A Two-Helix Minibinder Against Isopentenyl-Diphosphate Delta-Isomerase

The starting design is a 71-residue minibinder with an acidic N-terminal tail and two helices, both lying against isopentenyl-diphosphate Delta-isomerase from Azorhizobium doebereinerae. All structures and binding outcomes here come from prediction, with nothing measured.

Target sequence: MASEDLIVLVDANDTQLGVMDKLRTHLEGARHRAVSGFLFSRSGEMLIQKRAATKYHSGGLWANACCSHPRPGEAALDCMQRRFGEELGISPSLHWFGTTQYRCSVGRGLTEDEVVHGFAGRFDGEVMMNADEVEDWRWVSRERLTDLCRAQPGRVAAWLRVYSSEGFVDQAMASCR

Starting design: NDDDDDDDDLSDEEYRRRFERRFDRMFREFREKYERYKRENGGSSGKFSSDDAKDFNERYEEFRKDFKKQQ

The two are predicted to dock like this:
């Protein structure tokens, strides 16, 4: 059994209830544990990635630096570091800054319902993106992110729109002062 | 920054649309199986086999690899 296909089901308090296949979890809209990473330059801009078109949901949409699901038994920070390496070819210094919860449709009959552990850090280097996962990246100001979410919501992943409007991005930014 | 390079037999945009149509067909077939299972089991998806999800994921990954080879 490939453990990377299983994700951790949780209650609202992030207590593990079990594991389930990733695809089925999203078809059922089952609540699960997630990690979400935010990187900020010295000038205070946020790194965003454009998801590869071949991702089975939200392909071609802009999202924050890195998001993923811990494997069973995998610590949230370890998951976050692993995926930064796999998607962007980097190993930034990260710190946990908080949690949030959200539920949203991501197309194709899939639903994200997540208890999200947030990690943030500073980064000023270049990424070596994995084209299987990421097709573009850039730095954006907080104001520009707000404008993008408002003017072109269809180009932004649903979870990043939520993080931007509900203050999770701002919590991440504040944690890097 | 995504101004496309059109030097391929198919443009990147045409390949993207072709991938999306083929993937949507594959995904629709899987969803119809999933929904049929729910109807046959009283509206419950609780016993929909993880083997079916694994099979779909394997087909999806094979499809992604084939798509990337043609770029």

The binder's first helix sets F23, F27 and F30 against a surface formed by target L23, L27, Y56, R108 and L110, while binder D24 pairs with target R108. From the second helix, Y60, R64 and K68 reach the target loops bearing T54, Y56 and D132. Each mutant is compared with the reference, the best design so far, and mutations always refer to the binder.

The mutant D24E with A53H is predicted to weaken binding, and it cannot be placed reliably. In the reference, binder D24 forms a salt bridge with target R108, and binder A53 grazes target D21. Glutamate keeps the charge but adds length, and histidine adds bulk, so either could spoil the fit.

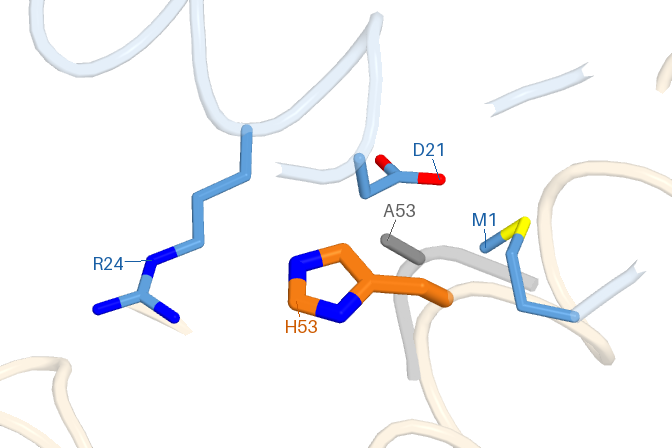
A53H near target M1, D21 and R24, with the old side chain gray, the new one orange and target residues blue. Only one of the repeated predictions is pictured each time, with dashes for its possible hydrogen bonds; the text goes by what most predictions agree on, which may be fewer bonds.

Y60F with K68Y leaves predicted binding about the same, and the reference stays. Phenylalanine still packs on target Y56 but lacks the hydroxyl that bonded to the target backbone at T54 and Y56. The new tyrosine trades a salt bridge with target D132 for packing and a hydrogen bond at target T54, which may offset that loss.

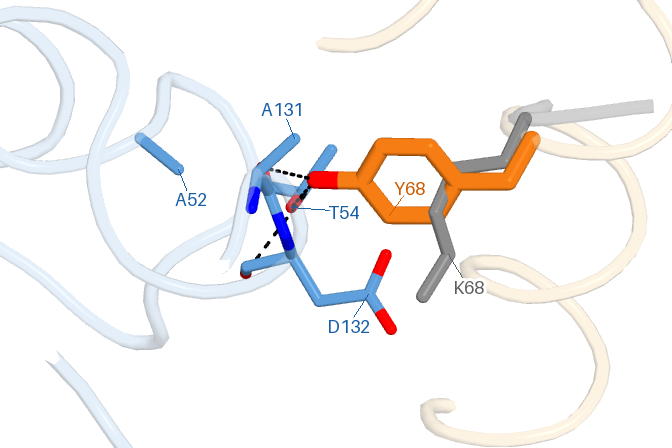
K68Y with target T54 and D132.

E20N with N57L is predicted to strengthen binding, and this mutant becomes the reference. Asparagine 20 hydrogen-bonds to target R108, which the glutamate only brushed. Leucine 57 turns a marginal contact with target L23 into packing, a natural match of two nonpolar side chains. Either mutation could account for the gain.

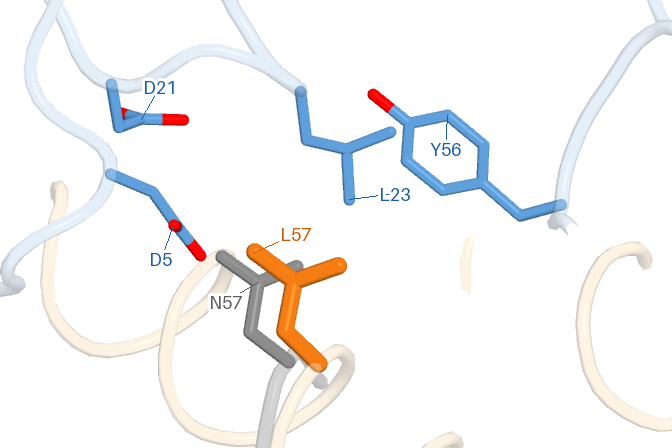
N57L with target L23 and Y56.

Combining N20M and Y60N is predicted to diminish binding sharply, leaving no trustworthy pose. Methionine cannot reproduce the amide's hydrogen bond to target R108, and asparagine has no ring to lay on target Y56.

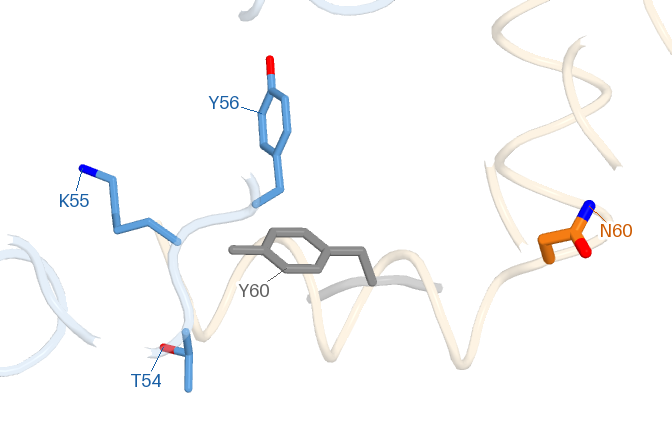
Y60N, laid onto the earlier pose, with target T54, K55 and Y56.

F27S with Y60Q is predicted to weaken binding greatly, also without a dependable pose. Binder F27 spanned target L23, R108 and L110, a surface serine is too small and polar to cover. Each helix loses an aromatic contact, and the two costs cannot be separated.

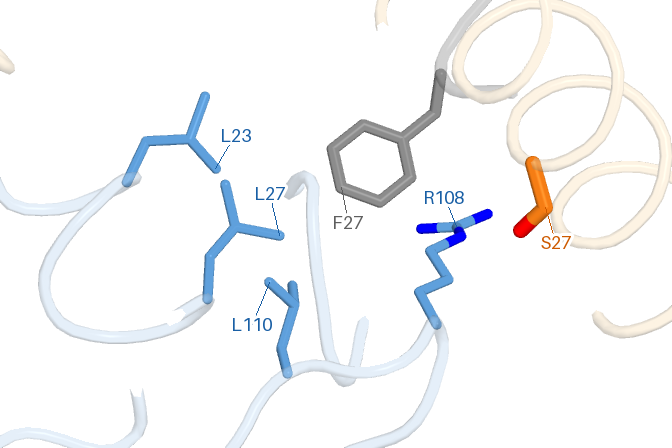
F27S, laid onto the earlier pose, with target L23, R108 and L110.

For D9W with N20E, the prediction is weaker binding. The tail aspartate hardly met target R155, whereas tryptophan packs on target W62, R138 and L148. Glutamate 20, however, gives up the hydrogen bond to target R108. That loss may outweigh the new packing, or the tryptophan may carry a cost of its own.

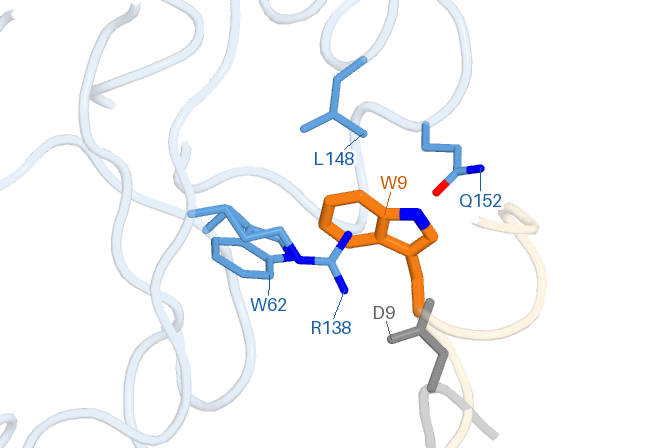
D9W near target W62, R138 and L148, with the old binder laid onto the new pose.

Together, R16W, F30W, R31K and G46T are predicted to diminish binding severely, and the pose becomes uncertain. In the reference, binder R16 rests on target A53, binder F30 on target L23 and L27, and binder R31 lightly on the R108 region. The backbone of binder G46 bonds to target R24. Larger side chains may crowd these sites, but no single cause stands out.

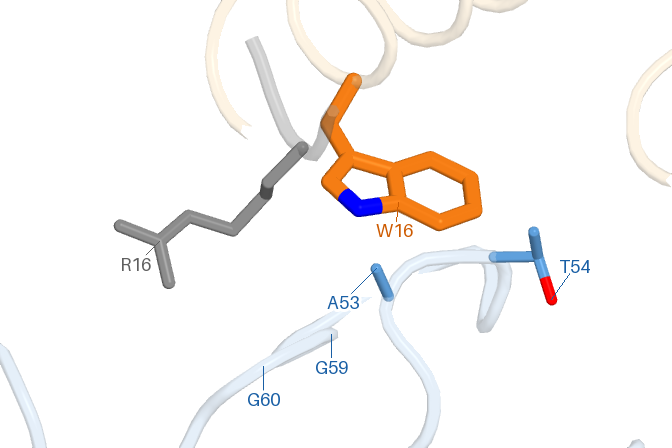
R16W with target A53, T54, G59 and G60.

Y60E with R64H is predicted to weaken binding substantially, with no reliable placement. Besides the tyrosine, this removes an arginine that packs on target T54 and hydrogen-bonds to it and to the backbone of target D132. Histidine is probably too short to bridge those loops.

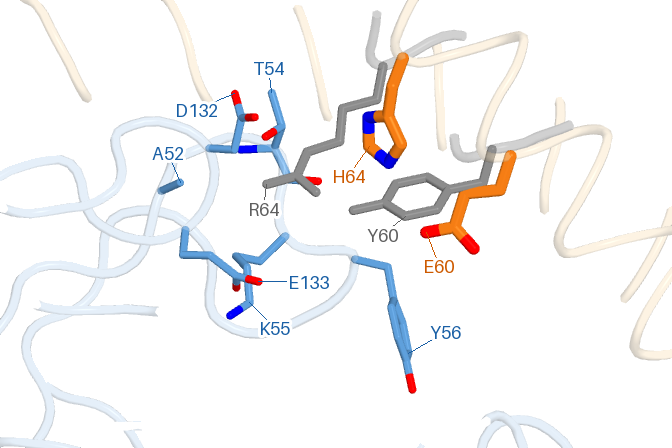
Y60E and R64H with target T54, Y56 and D132.

A large drop in predicted binding follows Y34D with Y60Q, and no clear pose emerges. Aspartate puts a charge where binder Y34 packed on target L27. Every mutant with a nonaromatic residue at binder position 60 has fared badly, which suggests that the ring matters, although each carried a second mutation.

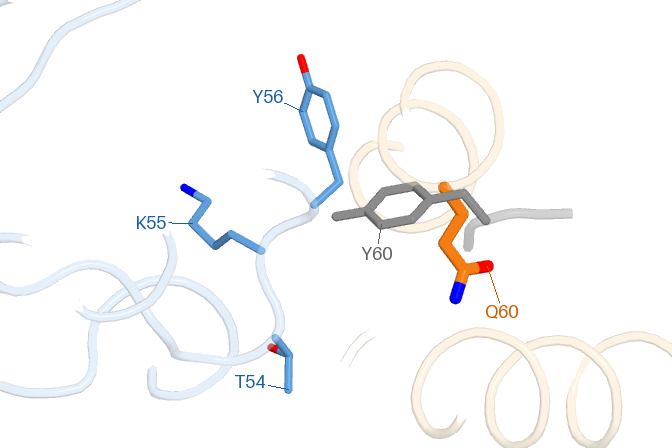
Y60Q with target T54, K55 and Y56.

D4A with D9E makes little difference to predicted binding and is not kept. These tail aspartates only skimmed target R138 and R155, and their replacements make no lasting contact, so little seems to be at stake.

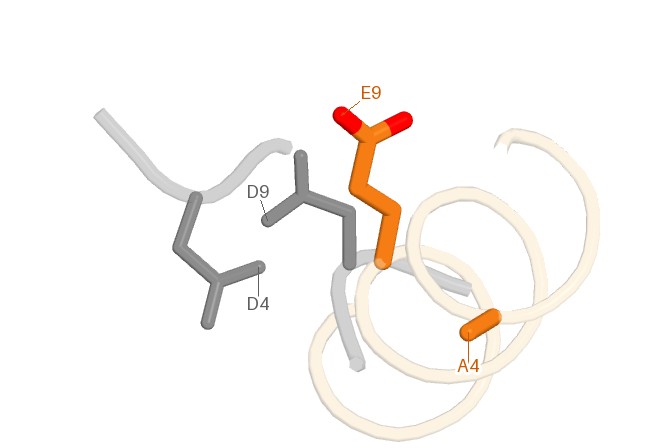
D4A and D9E, with the old binder laid onto the new pose and no target residue close enough to draw.

R16K with F23L is predicted to boost binding, giving a new reference. Lysine keeps the packing on target A53 and adds a salt bridge to target E135, while leucine preserves the contacts with target Y56 and R108. Binder N20 gains hydrogen bonds involving backbone atoms, and binder F27 now reaches target Y56. The smaller side chains may let the helix settle more closely.

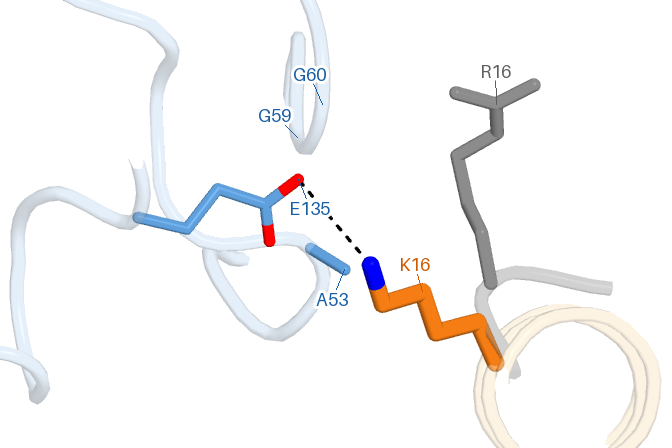
R16K with target A53 and E135.

N20A with S49N is predicted to diminish binding. Alanine retains the main-chain hydrogen bond to target R108 but loses the amide's bonds to that residue and to the backbone of target A53. Position 49 packs on target R24 as before, so the missing amide is the likelier cause.

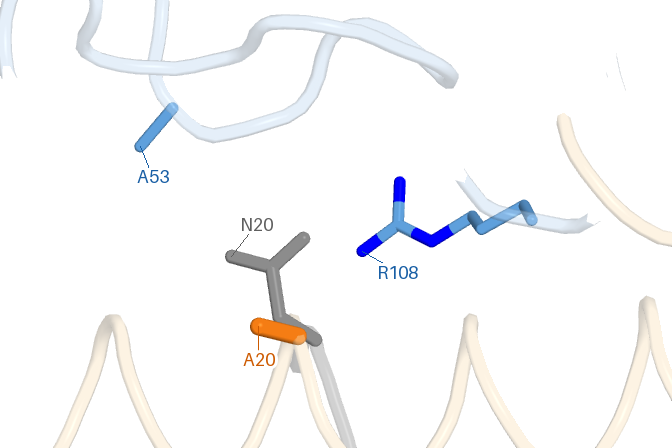
N20A with target A53 and R108.

The mutant Y15N with S49I is predicted to strengthen binding and takes over as the reference. Binder position 15 has no stable target contact before or after, and position 49 still packs on target R24. Isoleucine may cover the arginine's hydrocarbon stem better, but the contacts do not explain the gain.

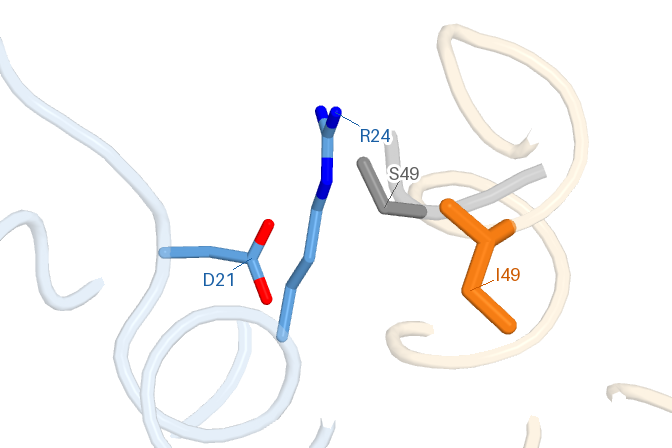
S49I with target D21 and R24.

D24Q with R64P is predicted to weaken binding markedly, and no credible pose remains. Glutamine lacks the charge that paired with target R108. Proline cannot make the arginine's bonds to target T54 and D132, and it may also distort the second helix.

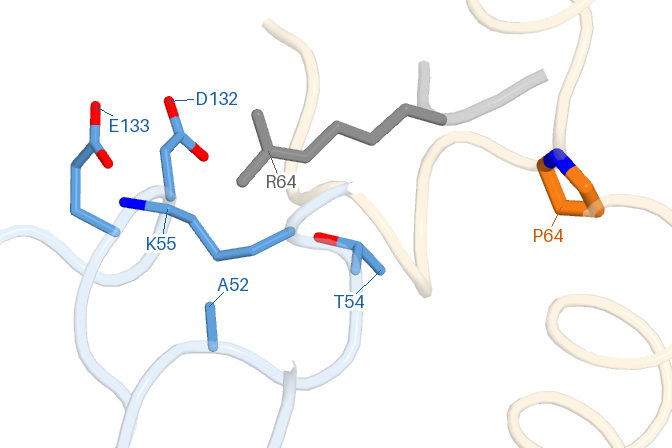
R64P, laid onto the earlier pose, with target T54 and D132.

D3F, Y34I, D52L and A53I together are predicted to boost binding, and all four pass into the reference. Where the tail aspartate had no steady partner, phenylalanine packs on target I48, W62, R138, V140 and L148, a largely nonpolar patch well suited to a ring. Isoleucine 53 extends its position's packing from target L23 to target R24. Isoleucine 34 only grazes the target, and leucine 52 makes no steady contact. The added packing is a plausible cause, though no mutation is isolated.

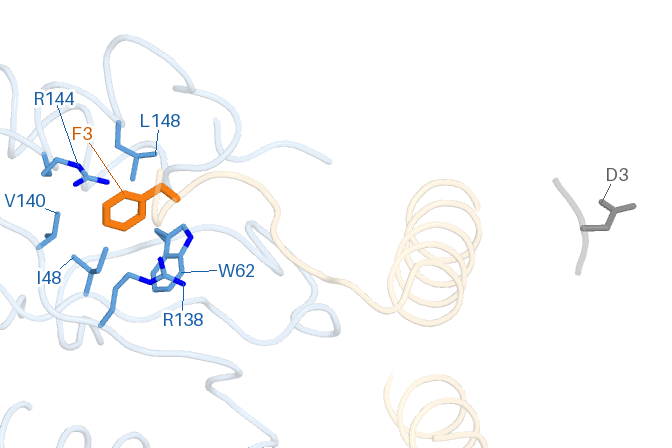
D3F near target I48, W62, R138, V140 and L148, with the old binder laid onto the new pose.

N1M with D24S is predicted to diminish binding greatly, leaving the pose in doubt. Binder N1 had no persistent target contact, so suspicion falls on serine 24, which cannot form the salt bridge to target R108.

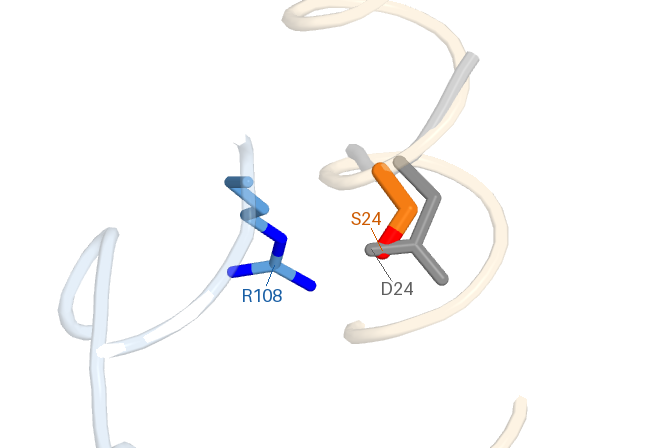
D24S, laid onto the earlier pose, with target R108.

With I34Q and K68E, binding is predicted to weaken sharply. Glutamine loses a faint contact with target L27, and glutamate replaces the salt bridge to target D132 with a like charge. The pose shifts, and binder F3 loses part of its packing. Since neutral tyrosine was tolerated at position 68 alongside Y60F, repulsion may matter more than the missing bridge.

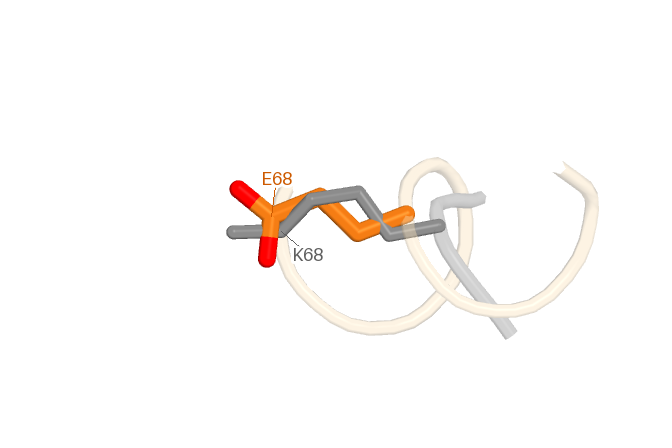
K68E, with the old binder laid onto the new pose and no target residue close enough to draw.

The best design overall carries D3F, Y15N, R16K, E20N, F23L, Y34I, S49I, D52L, A53I and N57L. It is predicted to bind far more strongly than the starting design, with a confidently modelled interface.

Final design: NDFDDDDDDLSDEENKRRFNRRLDRMFREFREKIERYKRENGGSSGKFISDLIKDFLERYEEFRKDFKKQQ

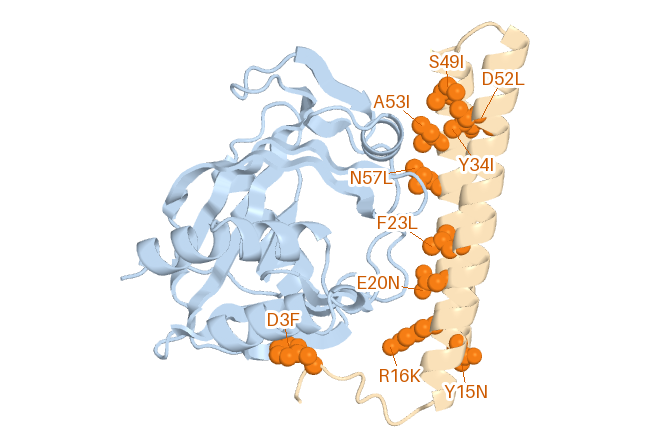
The whole final complex, with the target pale blue, the binder pale orange and side chains that differ from the start as orange spheres.

Although the mutations always came in combination, the predictions favor a consistent pattern. Around target L23, R24, L27 and Y56, they favor nonpolar binder side chains: F27, F30 and F56, joined by L23, I49, I53 and L57. Target R108 is best met by asparagine at binder position 20 and aspartate at 24, where even glutamate appears in a poorer mutant. The target loops at T54 and D132 suit an aromatic ring at binder position 60 and arginine at 64. Lysines at binder positions 16 and 68 complement target E135 and D132, and phenylalanine at position 3 covers the patch around target W62.

The predictions argue against polar substitutes for the binder's rings at 27 and 60, against replacing its N20, D24 or R64, and against a negative charge facing target D132.